The starting design was a 92-residue minibinder, and its target was a response regulator from Poseidonibacter lekithochrous, possibly a single domain of that protein. The design did not settle into any reliable position on the target. Every structure and outcome here was computed, and none was measured.

Target sequence: MRIMIVDDSKVARLGVKKSLPANMIEINDIEFASNGQEAVDKYKNNKFDLIFMDLTMPIKNGYEATKEISSHDKDSYIIVITADIQNKGLSLARENGARDVIKKPIDPSKLNHVLVDFFKNREKQNG

Starting design: SEESEEEEEKRSGDIIIFILDVLRDRIKSDPRLKRELREILEEPGDPDEAFEAVVKLAESRPSLKEIAELMKGIKKSSRKKFLRKLRKFVEQ

Folding the sequences together gives this model.
Amino acid sequence: MRIMIVDDSKVARLGVKKSLPANMIEINDIEFASNGQEAVDKYKNNKFDLIFMDLTMPIKNGYEATKEISSHDKDSYIIVITADIQNKGLSLARENGARDVIKKPIDPSKLNHVLVDFFKNREKQNG
Amino acid sequence: SEESEEEEEKRSGDIIIFILDVLRDRIKSDPRLKRELREILEEPGDPDEAFEAVVKLAESRPSLKEIAELMKGIKKSSRKKFLRKLRKFVEQ
């Protein structure tokens, strides 16, 4: 399974990685992107099963990247992670194709909830 | 879809690993859950009955209700292995 963590902060990217279940870290390919354009380019080069996407980034923000990736691949699975508390921003992320939104700060409990939904979705997708 | 069986086996393995990780973390923070799981898993017997008892125990806890739904998708052929791995988390 290939996972991309997208945030312009190295500390934030490592924080998301550390909040993942330990065995998911060990058995999966985890890649980073530091802005929305890098995330889009990496996805188009070789798709990912799961994306964690921050919204506020230079060059291309997370709203734009989410929209572009989800338009490119309808099966993309993007979890937005944001400090932004405005309801309009949360609604826009979902309209752009985010499967869920997590409010910072991140912890294992918040991640486990969205990972349950991810695995339920993954179980349904193949026949 | 000839690749479907290999992909299904990988997905089943990924799901089982995720479930076990969540349960291990909860057992560390919930001594009552640990004791109740140990009581189920110490008894020799039908692995399907033990598995169903574990699912019912998880369903009884709001924080594990969603995990219990994923557990119901574990194939019968994988239940013994799942229970064997889970038993290690409740041993002293």
């Amino acid at each position: 399974m290939r996972i991309m963590i997208v945030d312009d902060s190295k500390v934030a990217r490592l924080g998301v990685k550390k909040s993942l279940p330990a065995n998911m870290i060990e058995i999966n390919d985890i890649e980073f992107a530091s802005n929305g354009q890098e995330a889009v380019d990496k996805y188009k080069n070789n798709k990912f099963d799961l994306i964690f996407m921050d919204l506020t980034m230079p060059i291309k923000n997370g709203y734009e990247a989410t929209k572009e990736i989800s338009s490119h691949d309808k099966d993309s699975y993007i979890i937005v992670i944001t400090a932004d508390i405005q309801n309009k921003g949360l609604s826009l992320a979902r309209e752009n194709g985010a499967r869920d939104v997590i409010k910072k700060p991140i912890d294992p409990s918040k991640l486990n909830h969205v990972l349950v939904d991810f695995f339920k979705n993954r179980e349904k997708q193949n026949g | 879809s000839e690749e479907s069986e290999e992909e299904e086996e990988k997905r089943s393995g990924d799901i089982i690993i995720f479930i076990l990780d969540v349960l291990r973390d909860r057992i560390k923070s919930d001594p009552r859950l640990k004791r109740e799981l140990r009581e189920i898993l110490e008894e020799p017997g039908d692995p399907d009955e033990a598995f169903e008892a574990v699912v019912k125990l998880a369903e009884s806890r709001p924080s594990l209700k969603e995990i219990a739904e994923l557990m119901k998708g574990i194939k019968k052929s994988s239940r013994k292995k799942f229970l064997r791995k889970l038993r290690k988390f409740v041993e002293q």

Each mutant was compared with the template, the best design up to that point.

The first mutant changed binder Phe18, in helix 1, to Gln. With no settled pose, the old ring had no known partners. Our calculations indicated that the change disfavored complex formation. The mutant also lacked a pose, so contacts could not explain the result.

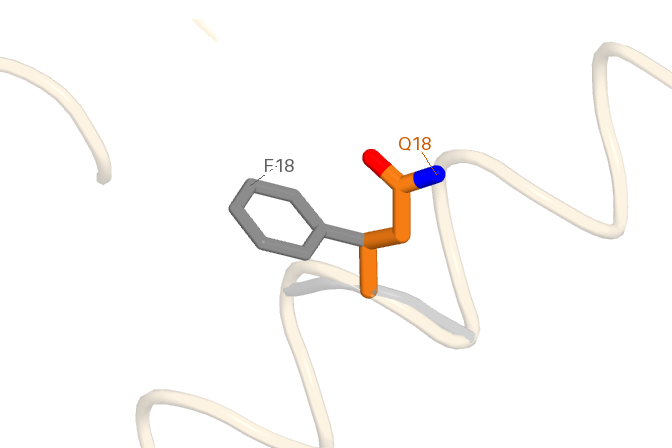
Phe18 to Gln, with the old binder overlaid on the new pose and no target residue near enough to draw; close-ups show the old side chain in gray, the new in orange and target residues in blue. Dashes in these pictures mark polar contacts in a single prediction; a bond that most other predictions lack is treated as absent in the text.

Binder Val22, one turn along and also without defined contacts, was changed to Thr. Against the template, the prediction came out about equivalent. Adding a hydroxyl in much the same shape left the binder unplaced, and the change was dropped.

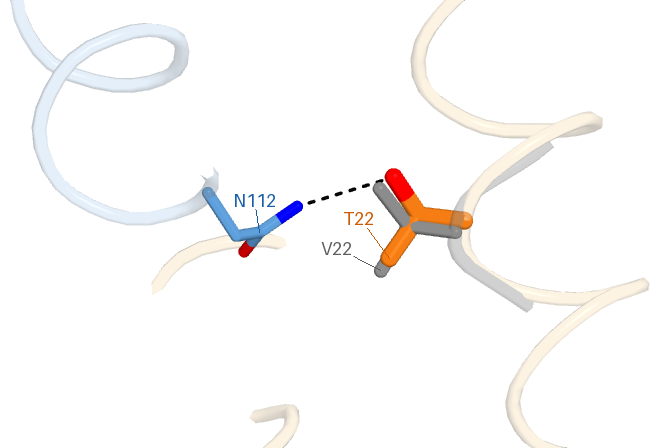
Val22 to Thr, shown with target Asn112.

Binder Phe18, still without assigned partners, was changed to Tyr. This likely made a looser binder than the template. The ring was kept and only a hydroxyl added, but no trustworthy pose emerged to show why that mattered.

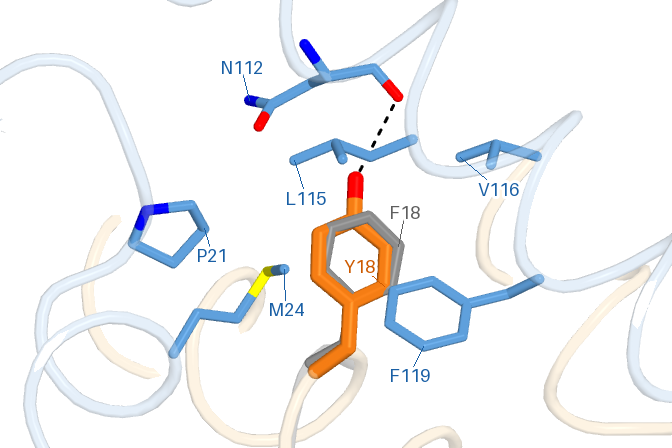
Phe18 to Tyr, shown with target Pro21, Met24, Asn112, Leu115, Val116 and Phe119.

The same unplaced Phe18 was then changed to Leu. The calculations indicated that this disfavored the complex, and the pose remained uncertain. Phe had outranked polar, hydroxylated and aliphatic replacements, which suggested that a plain aromatic ring suited the position.

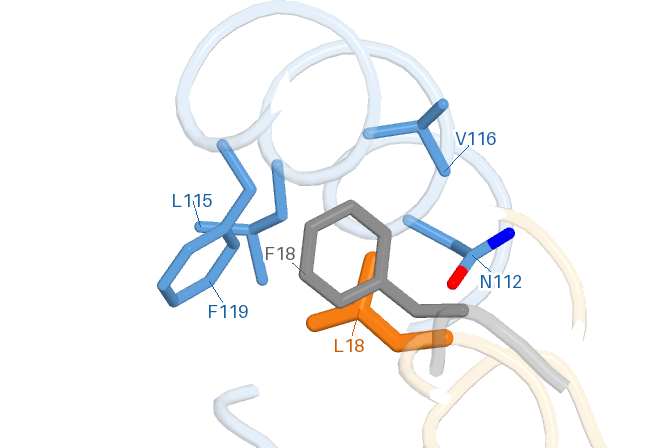
Phe18 to Leu, with the old binder overlaid on the new pose, shown with target Asn112, Leu115, Val116 and Phe119.

Binder Glu7, early in helix 1 and with no established contacts, was changed to Leu. Mutant and template were predicted to be roughly equivalent. Trading this charge for a hydrophobic group did not settle the binder, and Glu7 stayed.

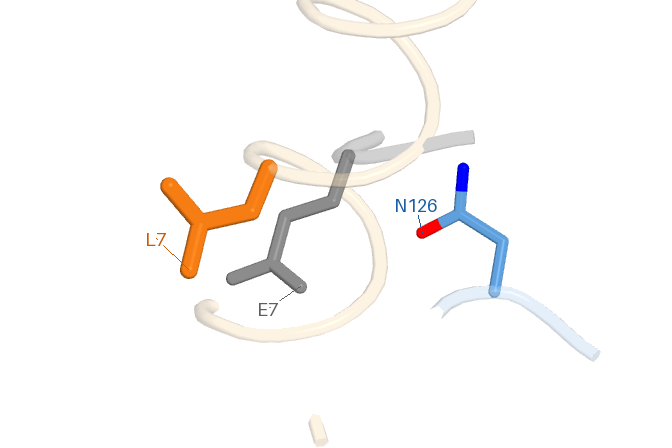
Glu7 to Leu, shown with target Asn126.

Binder Ile15, in helix 1 and likewise without known partners, was changed to Met. This was predicted to make a far tighter binder. A confident pose appeared, with Met15 lying against target Phe119 and Glu123. The long, flexible side chain probably reached along the target helix in a way that branched Ile could not. This mutant became the template.

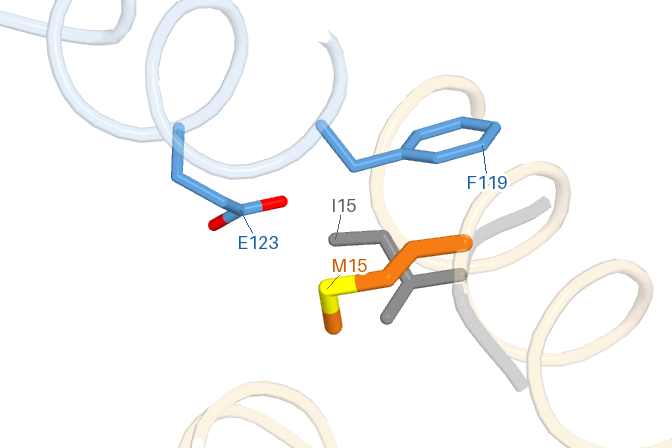
Ile15 to Met, shown with target Phe119 and Glu123.

The next mutant changed binder Lys10 to Arg in helix 1 and Gly73 to Tyr in helix 4. Lys10 had only grazed target Met1, and Gly73 had made no lasting contact. Our calculations indicated that the pair favored complex formation. Tyr73 rested on target Glu123, Arg10 had no steady partner in this model, and binder Phe18 picked up target Met24. A ring in place of Gly plausibly added buried surface, and Tyr is also the better helix former, but the two changes could not be credited separately. Both were carried forward.

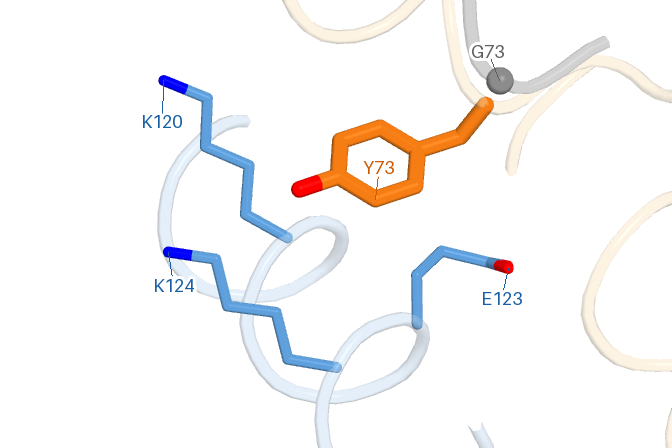
Gly73 to Tyr, shown with target Lys120, Glu123 and Lys124.

Binder Met15, which lay against target Phe119 and Glu123, was changed to Val. The comparison with the template came out worse in the prediction. Val15 kept Phe119 but fell short of Glu123. Val and the original Ile both branch next to the backbone and have less reach than Met, so an extended side chain seemed to be what this site needed.

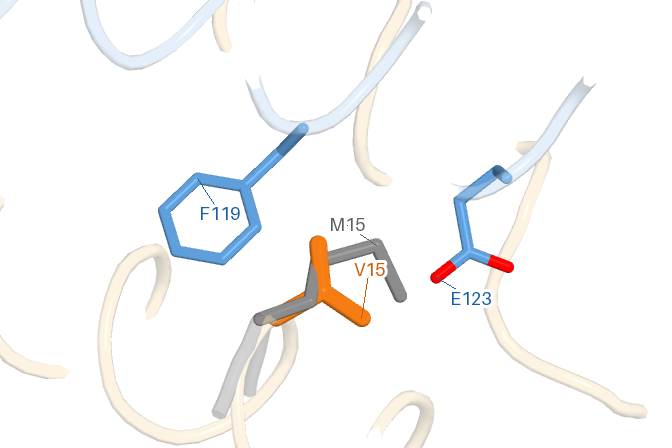
Met15 to Val, shown with target Phe119 and Glu123.

Binder Glu3, in the loop before helix 1, had no persistent target contact and was changed to Leu. This likely made the binder tighter than the template. Leu3 packed against Asn126 in the target's C-terminal tail. Binder Arg11 moved its hydrogen bond from Asn126 to target Gln125, and binder Phe18 let go of target Met24. Leu may have helped by giving the tail an uncharged surface to rest on. The mutant became the template.

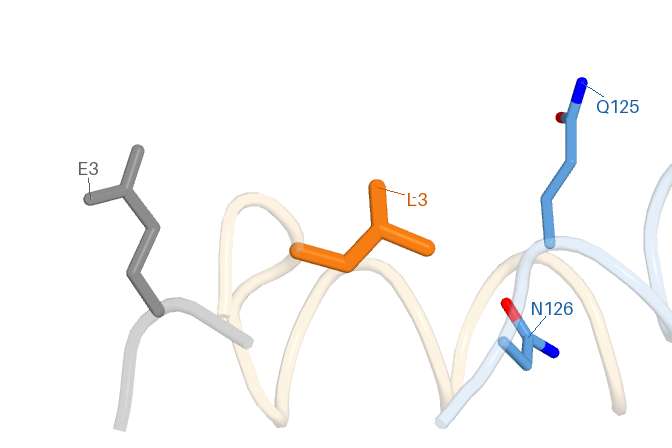
Glu3 to Leu, with the old binder overlaid on the new pose, shown with target Gln125 and Asn126.

Binder Asp14 to Glu, in helix 1, was combined with Leu70 to Met, in helix 4. Asp14 had formed a salt bridge with target Arg122, and Leu70 had sat against target Val116, Phe119 and Lys120. The calculations indicated that the pair strongly disfavored the complex. Glu14 kept the salt bridge and reached target Met1, packing on it and hydrogen bonding to its backbone, while Met70 lost Lys120. A poorer fit at position 70 or crowding by the longer acid could have been responsible. Neither change was kept.

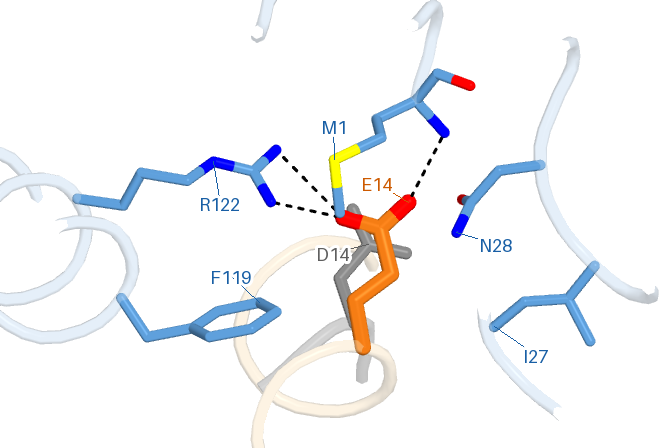
Asp14 to Glu, shown with target Met1, Ile27, Asn28, Phe119 and Arg122.

Binder Arg24, in helix 1, only brushed target Asn23 and was changed to Lys. The predicted result was about level with the template. Lys24 made no regular contact, so this looked like an edge position where either basic residue would serve. Arg24 stayed.

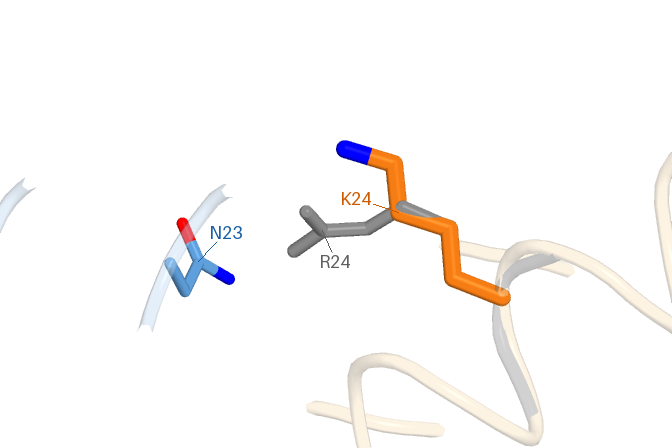
Arg24 to Lys, shown with target Asn23.

Two helix 4 changes were made together, binder Glu66 to Ile and Tyr73 to Arg. Glu66 had hydrogen bonded to target His113 and packed on His113 and Val116, close to the like charge of target Asp117. Tyr73 had rested on target Glu123. The pair was predicted to make a much looser binder. Ile66 kept the packing and removed the charge conflict but lost the hydrogen bond. Arg73 packed on target Lys120 and Glu123 and formed a salt bridge with the latter. Meanwhile binder Met15 lost Glu123 and binder Leu70 lost Lys120. The new ion pair apparently did not repay these losses, though neither change could be blamed alone.

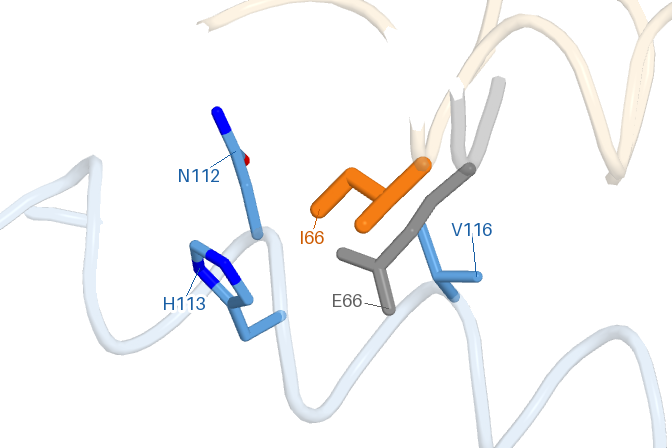
Glu66 to Ile, shown with target Asn112, His113 and Val116.

Binder Asp21, in helix 1, was changed to Ser. It had packed on target Pro21 and Asn23 and hydrogen bonded to both the backbone and side chain of Asn23. Our calculations indicated that the change was roughly neutral toward complex formation. Ser21 retained only Pro21, and binder Phe18 regained target Met24. The hydrogen bonds may have been worth little because water can replace such bonds, or the extra packing may have offset them. The template was unchanged.

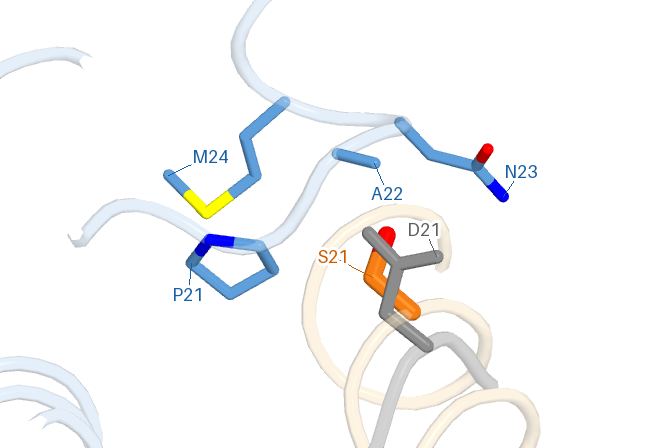
Asp21 to Ser, shown with target Pro21, Ala22, Asn23 and Met24.

Binder Arg11, in helix 1, was changed to Gln. It had hydrogen bonded to target Gln125 and packed on target Arg122 despite their like charges. The mutant was predicted to be worse than the template. Gln11 still lay on Arg122 but bonded to target Asn126 instead, and binder Leu3 lost its contact with Asn126. The reach of Arg to Gln125 may have held the target's tail where Leu3 could meet it.

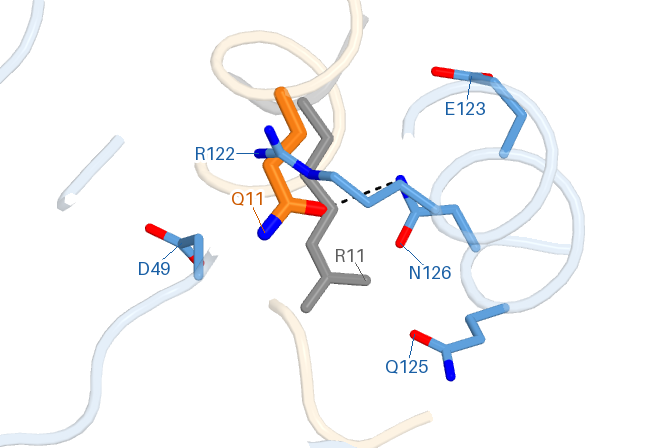
Arg11 to Gln, shown with target Asp49, Arg122, Glu123, Gln125 and Asn126.

The same Arg11, spanning target Arg122 and Gln125, was changed to Asp. This likely made the binder far looser. Asp11 formed a salt bridge with Arg122 but neither packed on it nor bonded to Gln125, and binder Leu3 and Glu8 both lost target Asn126. New contacts from binder Asp14 to target Phe119 and from binder Phe18 to target Met24 did not compensate. As with Gln, keeping hold of the tail seemed to matter more than relieving the charge conflict.

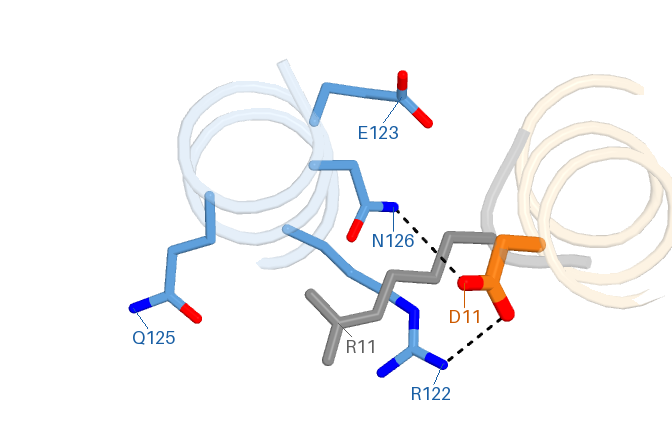
Arg11 to Asp, shown with target Arg122, Glu123, Gln125 and Asn126.

Binder Leu70, seated against target Val116, Phe119 and Lys120, was changed to Thr. The calculations indicated that this strongly disfavored the complex. Thr70 lost Phe119 and only skimmed the other two. A small polar side chain probably left this hydrophobic patch underfilled. The earlier mutant carrying Met70 had also lost part of this packing, consistent with a preference for the shape of Leu.

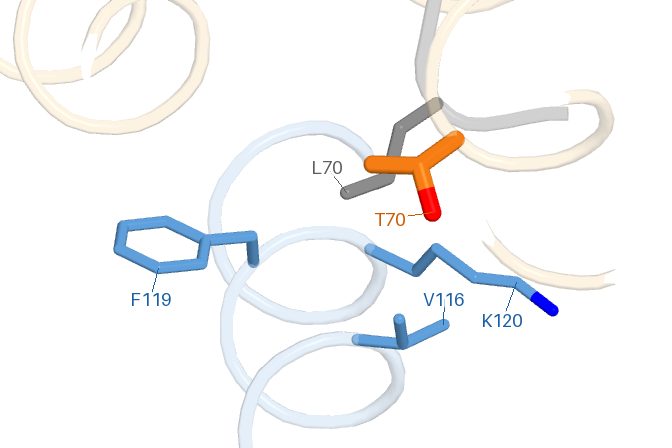
Leu70 to Thr, shown with target Val116, Phe119 and Lys120.

Binder Asp21, with its packing on target Pro21 and Asn23 and its hydrogen bonds to Asn23, was changed to Gly. The prediction was about equivalent to the template. Gly21 hardly met either residue, but the binder's Ile17 backbone hydrogen bonded to Asn23, its Asp14 reached target Met1 and its Phe18 reached target Met24. As with Ser, neighboring contacts appeared to make up the difference. Asp21 was retained.

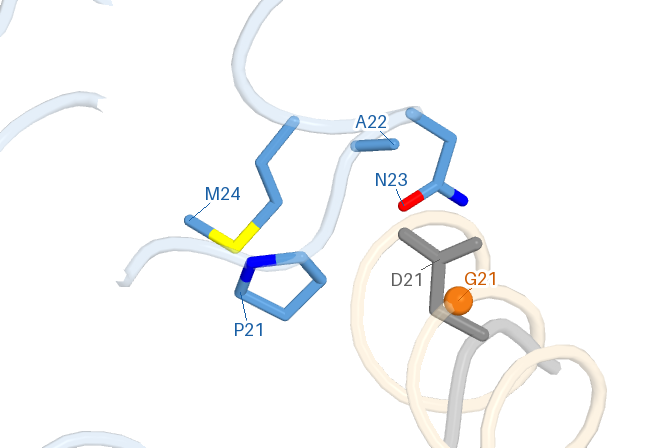
Asp21 to Gly, shown with target Pro21, Ala22, Asn23 and Met24.

The best design overall was the template carrying Glu3 to Leu, Lys10 to Arg, Ile15 to Met and Gly73 to Tyr. It had a confident pose and was predicted to bind far better than the start.

Final design: SELSEEEEERRSGDMIIFILDVLRDRIKSDPRLKRELREILEEPGDPDEAFEAVVKLAESRPSLKEIAELMKYIKKSSRKKFLRKLRKFVEQ

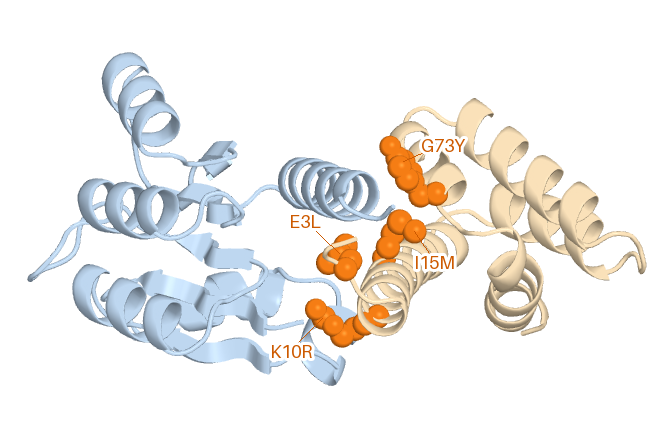
The final complex, with the target in pale blue, the binder in pale orange and the side chains that differ from the start as orange spheres.

The predictions favored a binder that laid helices 1 and 4 against the target helix bearing Val116, Phe119, Lys120 and Glu123. They favored long, unbranched Met at binder position 15 to span Phe119 and Glu123, and Leu at 70 to cover Val116, Phe119 and Lys120. Phe was preferred at 18, although it was varied only before a pose emerged; in the final model it lay against target Pro21, Leu115, Val116 and Phe119. At the target's tail, the predictions favored Arg at binder position 11 to reach Gln125 and Leu at 3 to meet Asn126.

Binder Tyr73 on target Glu123, Asp14 with target Arg122, Glu66 with target His113 and Arg10, which paired with target Asp49 in the final model, belonged to the favored arrangement but were never changed alone. Binder positions 21 and 24 tolerated the substitutions tried. The predictions argued against short or branched side chains at 15, a small polar one at 70, and shortening Arg11, even when doing so removed a charge conflict or added a salt bridge.